Interviewer: The target is the halobacterial output domain-containing protein from Halapricum salinum: MSKSIGAPDIVLKQQYLPMNDIKLKASIPSDTLRKYFQLAPSGPLTLKISEHTVKFVTKGVTTKAIFDLTKYLTSSPDRAETEQVYNLYPLTEVICKFPSVGEIELLINENLIGFRYSFSNNVGSLHHYQRSK

The starting design is a 90-residue minibinder: MKEKVEKVLEQAKESIKKGKKVKIKLRKRKKGKKKEDEDDILAQLEFTFDPKKNEEEAKEQLEIFMEMILEIIEEEDDEAEFELKVEEID

In silico complex, binder last:
């Protein structure tokens, strides 16, 4: 126990605010998610949860891209029909510039979408949280 | 804001040199709100850089990250405010 070691002040507040009451978790291969974002048109990202599927949907002016992430779920969410919308920016920039060699953890609660992963052989890690529209 | 980003980068590089982990947080919130109002947070990015395994790679990734942060801050419209914070972790 060394002197002057302080606990990170912001961790306590962020641990309670961003990721309490998680409704859905998934583990998605980084390459798979990046390919979807590279093909998706510019525009809002919609998360659609239904009885049998969980999907990302993006719509552009003339195009539409759908990513079915059902097989990547690591939790059993309540299957109430829901729809949440998020901005893609800056999410696509972050994932493209700091790709994981493995999987990206997706976390969803009532108001937030969160992404967590390690990059560059565990030299760094990322937690990205974004409020729904 | 460019000056603040450069200051954070220099502080982070010094901490990496000492073998310390560095956490950098970028928080986006609605312009004109009081800073104690957490409900106005629109997005938050938290990066941790750990020099223990490879100090030089940690510094390289940190530089790439800070360039990206500058791009994000400069690209966003004038309806948002950004807070950038650096923290040394033992």
């Amino acid at each position: 126990m060394s002197k002057s070691i302080g606990a990170p002040d912001i961790v306590l507040k962020q641990q309670y605010l961003p990721m309490n009451d998680i409704k859905l978790k998934a583990s998605i291969p980084s390459d798979t998610l990046r390919k979807y974002f590279q093909l998706a048109p510019s525009g809002p990202l919609t998360l659609k949860i239904s009885e049998h599927t969980v999907k990302f949907v993006t719509k552009g002016v003339t195009t539409k891209a759908i990513f079915d992430l059902t097989k990547y779920l690591t939790s059993s969410p309540d299957r109430a029909e829901t729809e949440q919308v998020y901005n893609l920016y800056p999410l696509t920039e972050v994932i493209c510039k700091f790709p994981s060699v493995g999987e990206i953890e997706l976390l969803i609660n009532e108001n937030l979408i969160g992404f967590r992963y390690s990059f560059s052989n565990n030299v760094g890690s990322l937690h990205h949280y974004q409020r729904s529209k | 804001m460019k000056e603040k980003v450069e200051k954070v980068l220099e502080q982070a590089k010094e901490s990496i040199k000492k073998g310390k982990k560095v956490k950098i947080k970028l928080r986006k919130r609605k312009k004109g709100k009081k800073k104690e109002d957490e409900d106005d947070i629109l997005a938050q990015l938290e990066f941790t850089f750990d020099p223990k395994k490879n100090e030089e790679e940690a510094k390289e990734q940190l530089e790439i990250f800070m360039e990206m942060i500058l791009e994000i801050i400069e690209e966003e419209d004038d309806e948002a405010e950004f807070e950038l914070k650096v923290e040394e972790i033992d």

Where do they meet?

Designer: The binder's second strand pairs, backbone to backbone, with the target's stretch from Val123 to Arg131. That strand and the binder's second helix cover a hydrophobic patch including target Val94, Phe98, Phe119 and Leu126. Every structure here, and every gain, loss or tie, is a computational estimate rather than a measurement. Each mutant is compared with the parent sequence, the best design so far.

Interviewer: Does the E46V+E57D+A58L+I72M mutant gain or lose affinity?

Designer: It is predicted to lose affinity. Binder Val46 keeps the backbone bond to target His127, and Met72 adds target Tyr89. Leu58 packs against target Val123, which the shortened Asp57 leaves. The binder shifts and its Phe47 loses target Phe98, a possible cost, though no single change can be blamed.

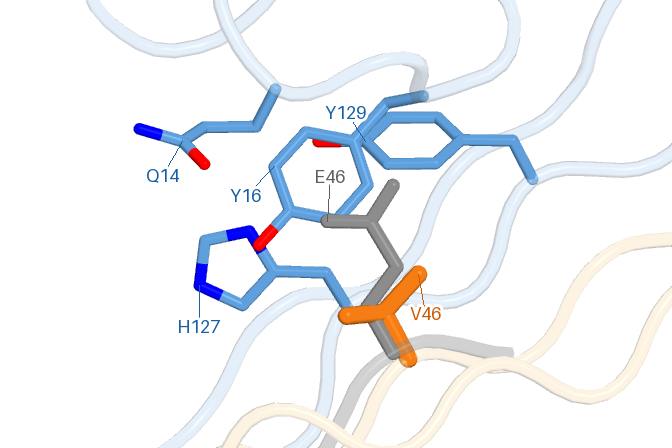
E46V near target His127 and Tyr129, with the old side chain gray, the new one orange and target residues blue. The close-ups each come from a single predicted structure, whose polar contacts are dashed; the discussion ignores those that don't recur across predictions.

Interviewer: Does I41R strengthen binding?

Designer: No, predicted binding stays about the same. This binder loop residue gives up target Leu17 and a hydrogen bond to Arg131, and leans on Tyr16 instead. Binder Asp39 gains a salt bridge to Arg131, perhaps compensating.

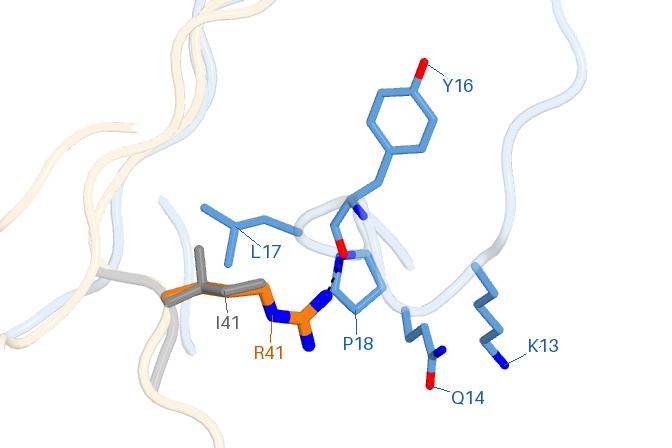
I41R beside target Tyr16 and Leu17.

Interviewer: Does I72A reduce affinity?

Designer: Yes, the model has it falling. Ile72, on the binder's second helix, rests against target Pro90, which alanine only grazes. The binder moves, and its Glu71 loses a salt bridge to target Lys97. Side-chain bulk here probably helps seat the helix.

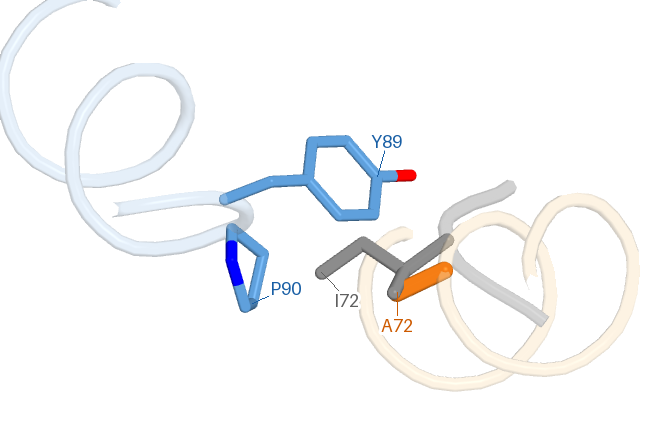
I72A with target Tyr89 and Pro90.

Interviewer: True or false: I41A+L45P+F47H+E71D would boost affinity.

Designer: False; predicted affinity drops sharply, and no reliable binding arrangement emerges. The replaced residues contact target Leu17, His128, the hydrophobic patch and Lys97, respectively. Proline lacks a backbone NH and tends to disrupt strands, while histidine brings polarity to the patch. Either could be responsible, but neither is isolated.

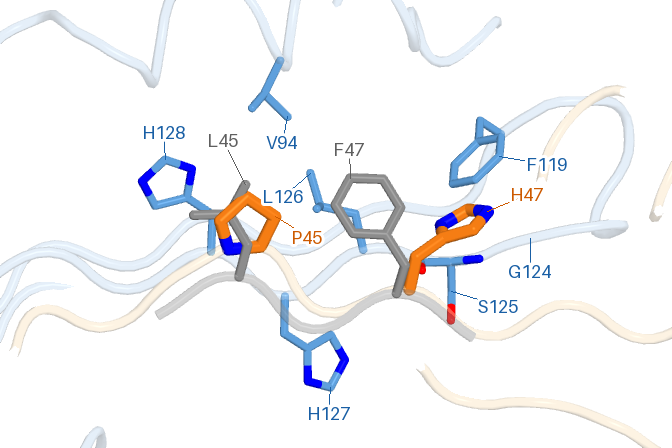
F47H and L45P laid onto the parent's pose, near target Phe119, Leu126 and His128.

Interviewer: Does F47Y favour or disfavour binding?

Designer: It is predicted to disfavour binding. Binder Phe47 nestles among target Phe98, Phe119 and Leu126, whereas the tyrosine mutant cannot be placed with confidence. The added hydroxyl probably lacks room or a hydrogen-bond partner in these oily surroundings.

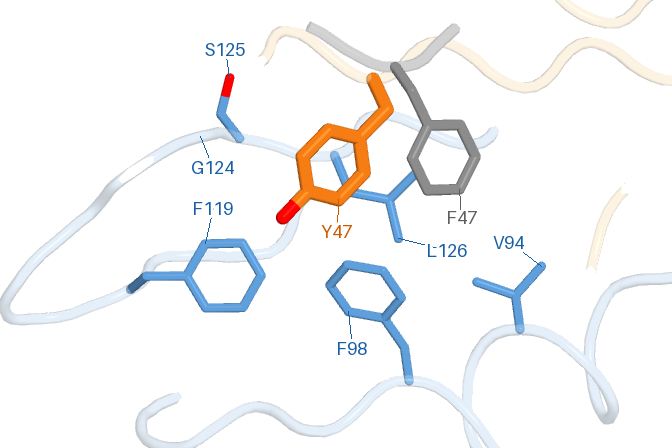
F47Y among target Phe98, Phe119 and Leu126.

Interviewer: Is the F49L mutant a stronger binder?

Designer: Yes, much stronger in the prediction. At the end of the binder's pairing strand, phenylalanine lies against target Phe119, while leucine meets Val123 and the binder repositions. A smaller, still hydrophobic side chain may let the surfaces settle together, though that contact swap hardly explains so large a gain. This becomes the parent sequence.

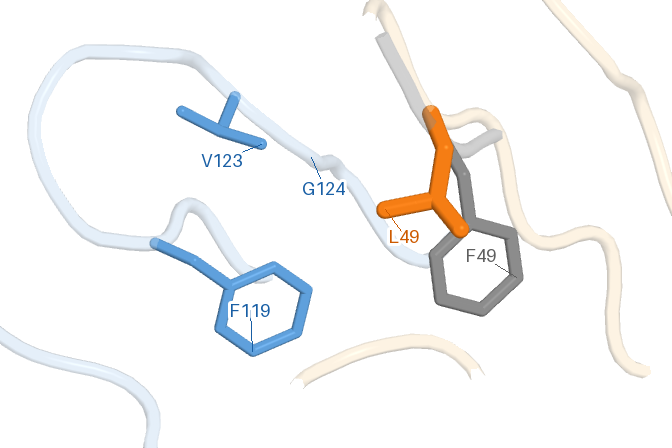
F49L with target Phe119 and Val123.

Interviewer: Does D50N gain or lose affinity against that parent?

Designer: Neither; computed affinity is conserved. This binder loop residue bonds to target Val123 through its backbone, which asparagine does equally well, so the charge seems dispensable. The second helix picks up contacts with target Lys97 and Phe98, without net benefit.

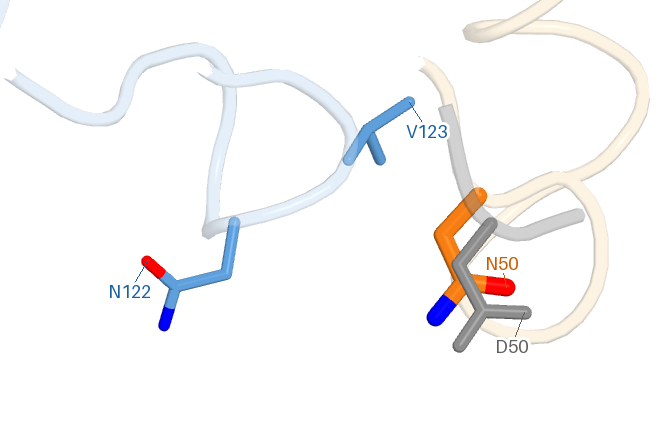
D50N next to target Asn122 and Val123.

Interviewer: Does E87Q strengthen binding?

Designer: No, modelled binding gets weaker. Neither side chain, on the binder's third strand, holds a steady target contact, so local contacts don't explain it. The binder does shift, separating its Leu49 from target Val123.

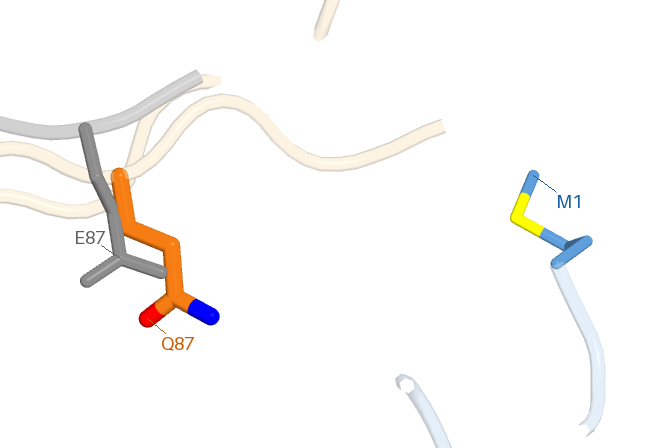
E87Q with target Met1.

Interviewer: Does K53Y reduce affinity?

Designer: No, it leaves predicted affinity about as is. The binder's loop lysine touches target Val123, and tyrosine adds Asn122, but binder Ala43 loses target Gln130. Extra contact at this edge apparently buys little.

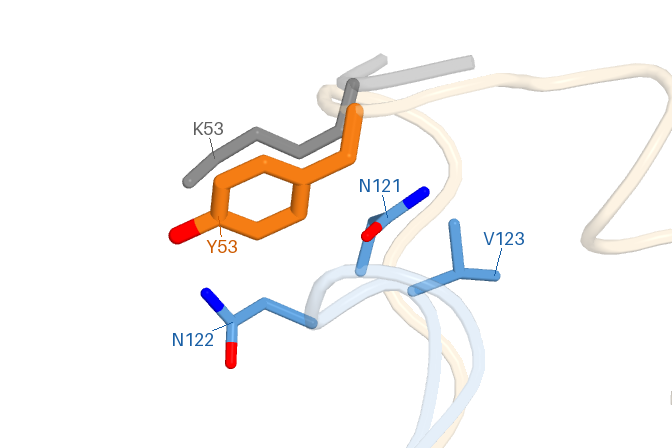
K53Y near target Asn122 and Val123.

Interviewer: True or false: K23R+R27I+I41T+Q44E would boost affinity.

Designer: True, computed affinity goes up. Binder Glu44 keeps its strand pairing and adds hydrogen bonds to the backbone of target Tyr16 and Leu17; a carboxylate is a good acceptor for backbone NH groups. Ile27, Thr41 and Glu44 all pack against Tyr16, and binder Lys25 bonds to target Gln14's backbone. Arg23 touches target Lys13 despite their like charges. The gain seems to come from gripping this target loop, and all four changes enter the parent sequence.

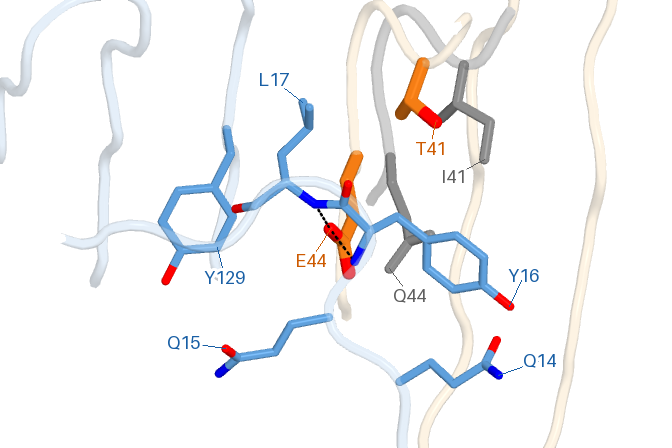
Q44E and I41T along target Gln14, Tyr16 and Leu17.

Interviewer: Comment on whether L45I+E46D+E75L+E87W favours or disfavours binding.

Designer: The prediction is that it disfavours binding. Binder Ile45 adds target Val94, Asp46 packs against His127, Leu75 stays on Tyr89, and Trp87 reaches Ala7 and Asp9. However, binder Ile27 leaves target Tyr16 and Lys25 loses its bond to Gln14. Loosening that loop may outweigh the additions.

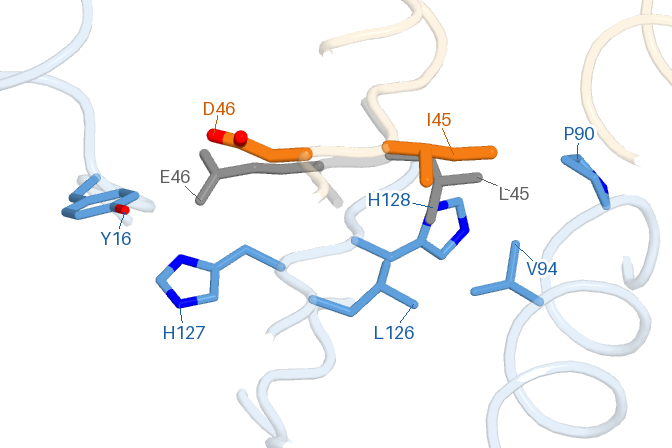
L45I and E46D with target Val94, His127 and His128.

Interviewer: Is the R23K+F47L+K53R+E75A mutant a stronger binder?

Designer: No, it is expected to bind about as well. Binder Leu47 keeps target Phe119 and Leu126 but drops Phe98, and Ala75 still touches Tyr89. Lys23 withdraws from target Lys13, and Arg53 trades Val123 for a faint brush with Asn121 and Asn122. Leucine appears tolerable at 47, presumably because it remains nonpolar.

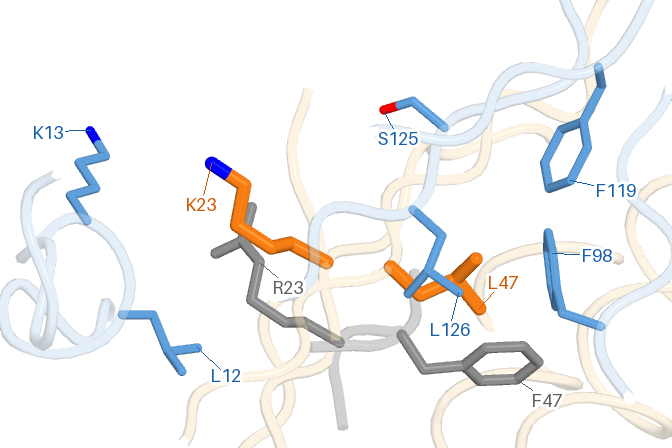
F47L and R23K with target Lys13, Phe119 and Leu126.

Interviewer: Does V8T+I27R+E44Q+E87K gain or lose affinity?

Designer: It loses affinity in the model. Binder Gln44 keeps the strand pairing but not the bonds to the backbone of target Tyr16 and Leu17. Arg27 leaves Tyr16, and binder Lys25 and Lys85 also lose their bonds to that loop. Thr8 and Lys87 make no lasting target contact. Restoring the starting residues at 27 and 44 plausibly releases the loop, though the other changes could contribute.

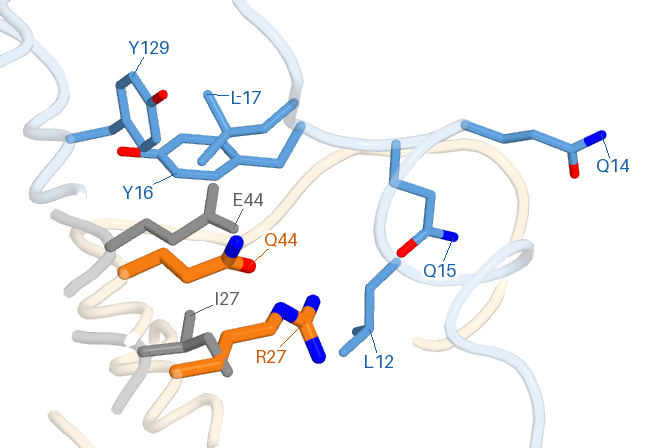
E44Q and I27R near target Gln14, Tyr16 and Leu17.

Interviewer: Does I72Q strengthen binding?

Designer: No, predicted binding is roughly unchanged. Glutamine packs against target Pro90 as isoleucine does. Given the loss with alanine, this binder position seems to need reach more than a purely hydrophobic side chain.

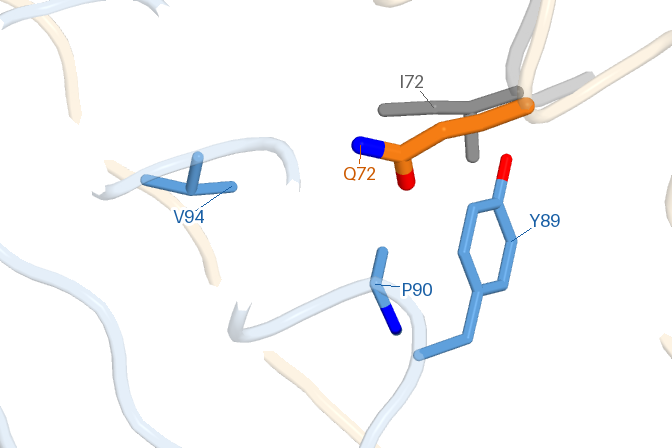
I72Q against target Tyr89 and Pro90.

Interviewer: Does D39A+F47L+E71N+D90N reduce affinity?

Designer: No, it raises the predicted affinity. Binder Asn71 exchanges the salt bridge to target Lys97 for hydrogen bonds with Glu93 and Tyr89; a neutral amide can approach Glu93 without repulsion. Leu47 holds target Phe119 and Leu126, and binder Leu49 now reaches Phe119 too. Ala39 gives up the salt bridge to target Arg131, and Asn90 has no stable contact. Since F47L also appears in a neutral mutant, Asn71 is a plausible contributor, but it isn't isolated. All four join the parent sequence.

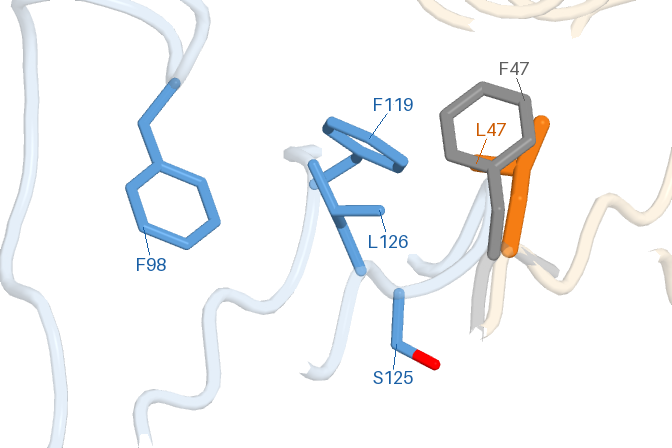
F47L with target Phe98, Phe119 and Leu126.

Interviewer: True or false: K28Q+D50E+N54V+A58V would boost affinity.

Designer: False; modelled affinity goes down. Binder Glu50 and Val58 both press on target Val123, while Gln28 and Val54 make no steady contact. Binder Leu45 loses target Leu126, and Lys53 loses Asn122. Crowding around Val123 is a possible cause, since the earlier mutant enlarging position 58 also falls.

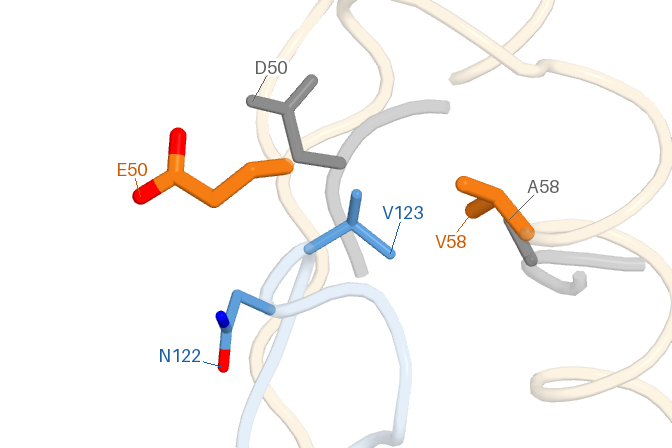
D50E and A58V beside target Asn122 and Val123.

Interviewer: Does L42M+E44G+I72V+E87D favour or disfavour binding?

Designer: It strongly disfavours binding, by prediction. Binder Met42 and Gly44 keep their backbone pairing, but glycine has no side chain to hold target Tyr16 and Leu17, and may loosen the strand. The smaller Val72 keeps target Pro90 but loses Tyr89 and Glu93. Asp87 no longer skims target Val11 and Leu12. Weakening both the loop grip and the helix contact probably compounds the loss.

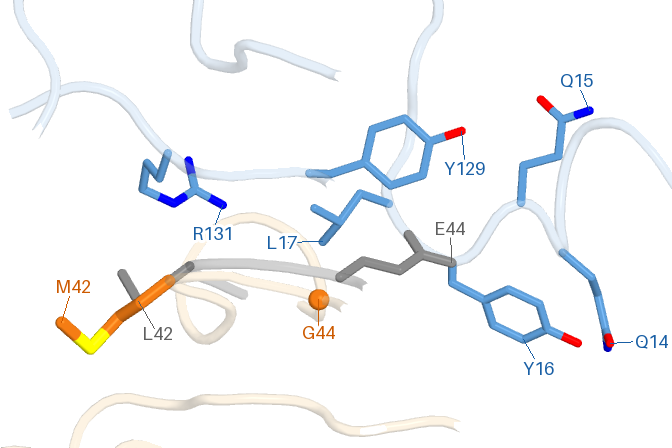
E44G and L42M near target Tyr16, Leu17, Tyr129 and Arg131.

Interviewer: Which design comes out best?

Designer: The one carrying K23R+R27I+D39A+I41T+Q44E+F47L+F49L+E71N+D90N, predicted to bind far better than the start, with a confidently modelled interface: MKEKVEKVLEQAKESIKKGKKVRIKLIKRKKGKKKEDEADTLAELELTLDPKKNEEEAKEQLEIFMEMILNIIEEEDDEAEFELKVEEIN

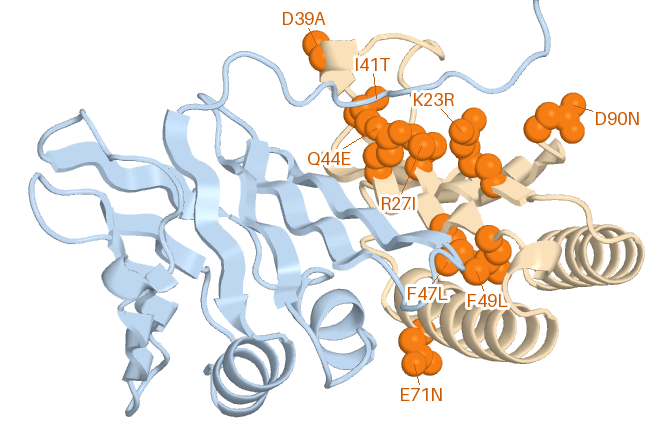
The final complex, with the target pale blue, the binder pale orange and side chains that differ from the start as orange spheres.

Interviewer: What does this target want from a binder?

Designer: The predictions favour an unbroken strand, binder residues 42 to 50, paired with target Val123 to Arg131. Its side chains at 45, 47 and 49 should be nonpolar to cover target Val94, Phe119 and Leu126. Leucine serves at all three, with the clearest evidence at 49.

They also favour holding the target's Gln14 to Leu17 loop, with binder Glu44 and Lys25 bonding to its backbone and Ile27 and Thr41 against Tyr16. On the binder's second helix, they favour a neutral hydrogen-bonding residue at 71, facing target Glu93, and enough side chain at 72 to reach Pro90. The support for 27, 41, 44 and 71 comes from grouped changes.

They count against polar rings at binder position 47, alanine at 72 and, less certainly, proline or glycine in the pairing strand and extra bulk at 58. Binder Glu87 is best kept, since every mutant replacing it is predicted to be weaker, although its contacts don't show why.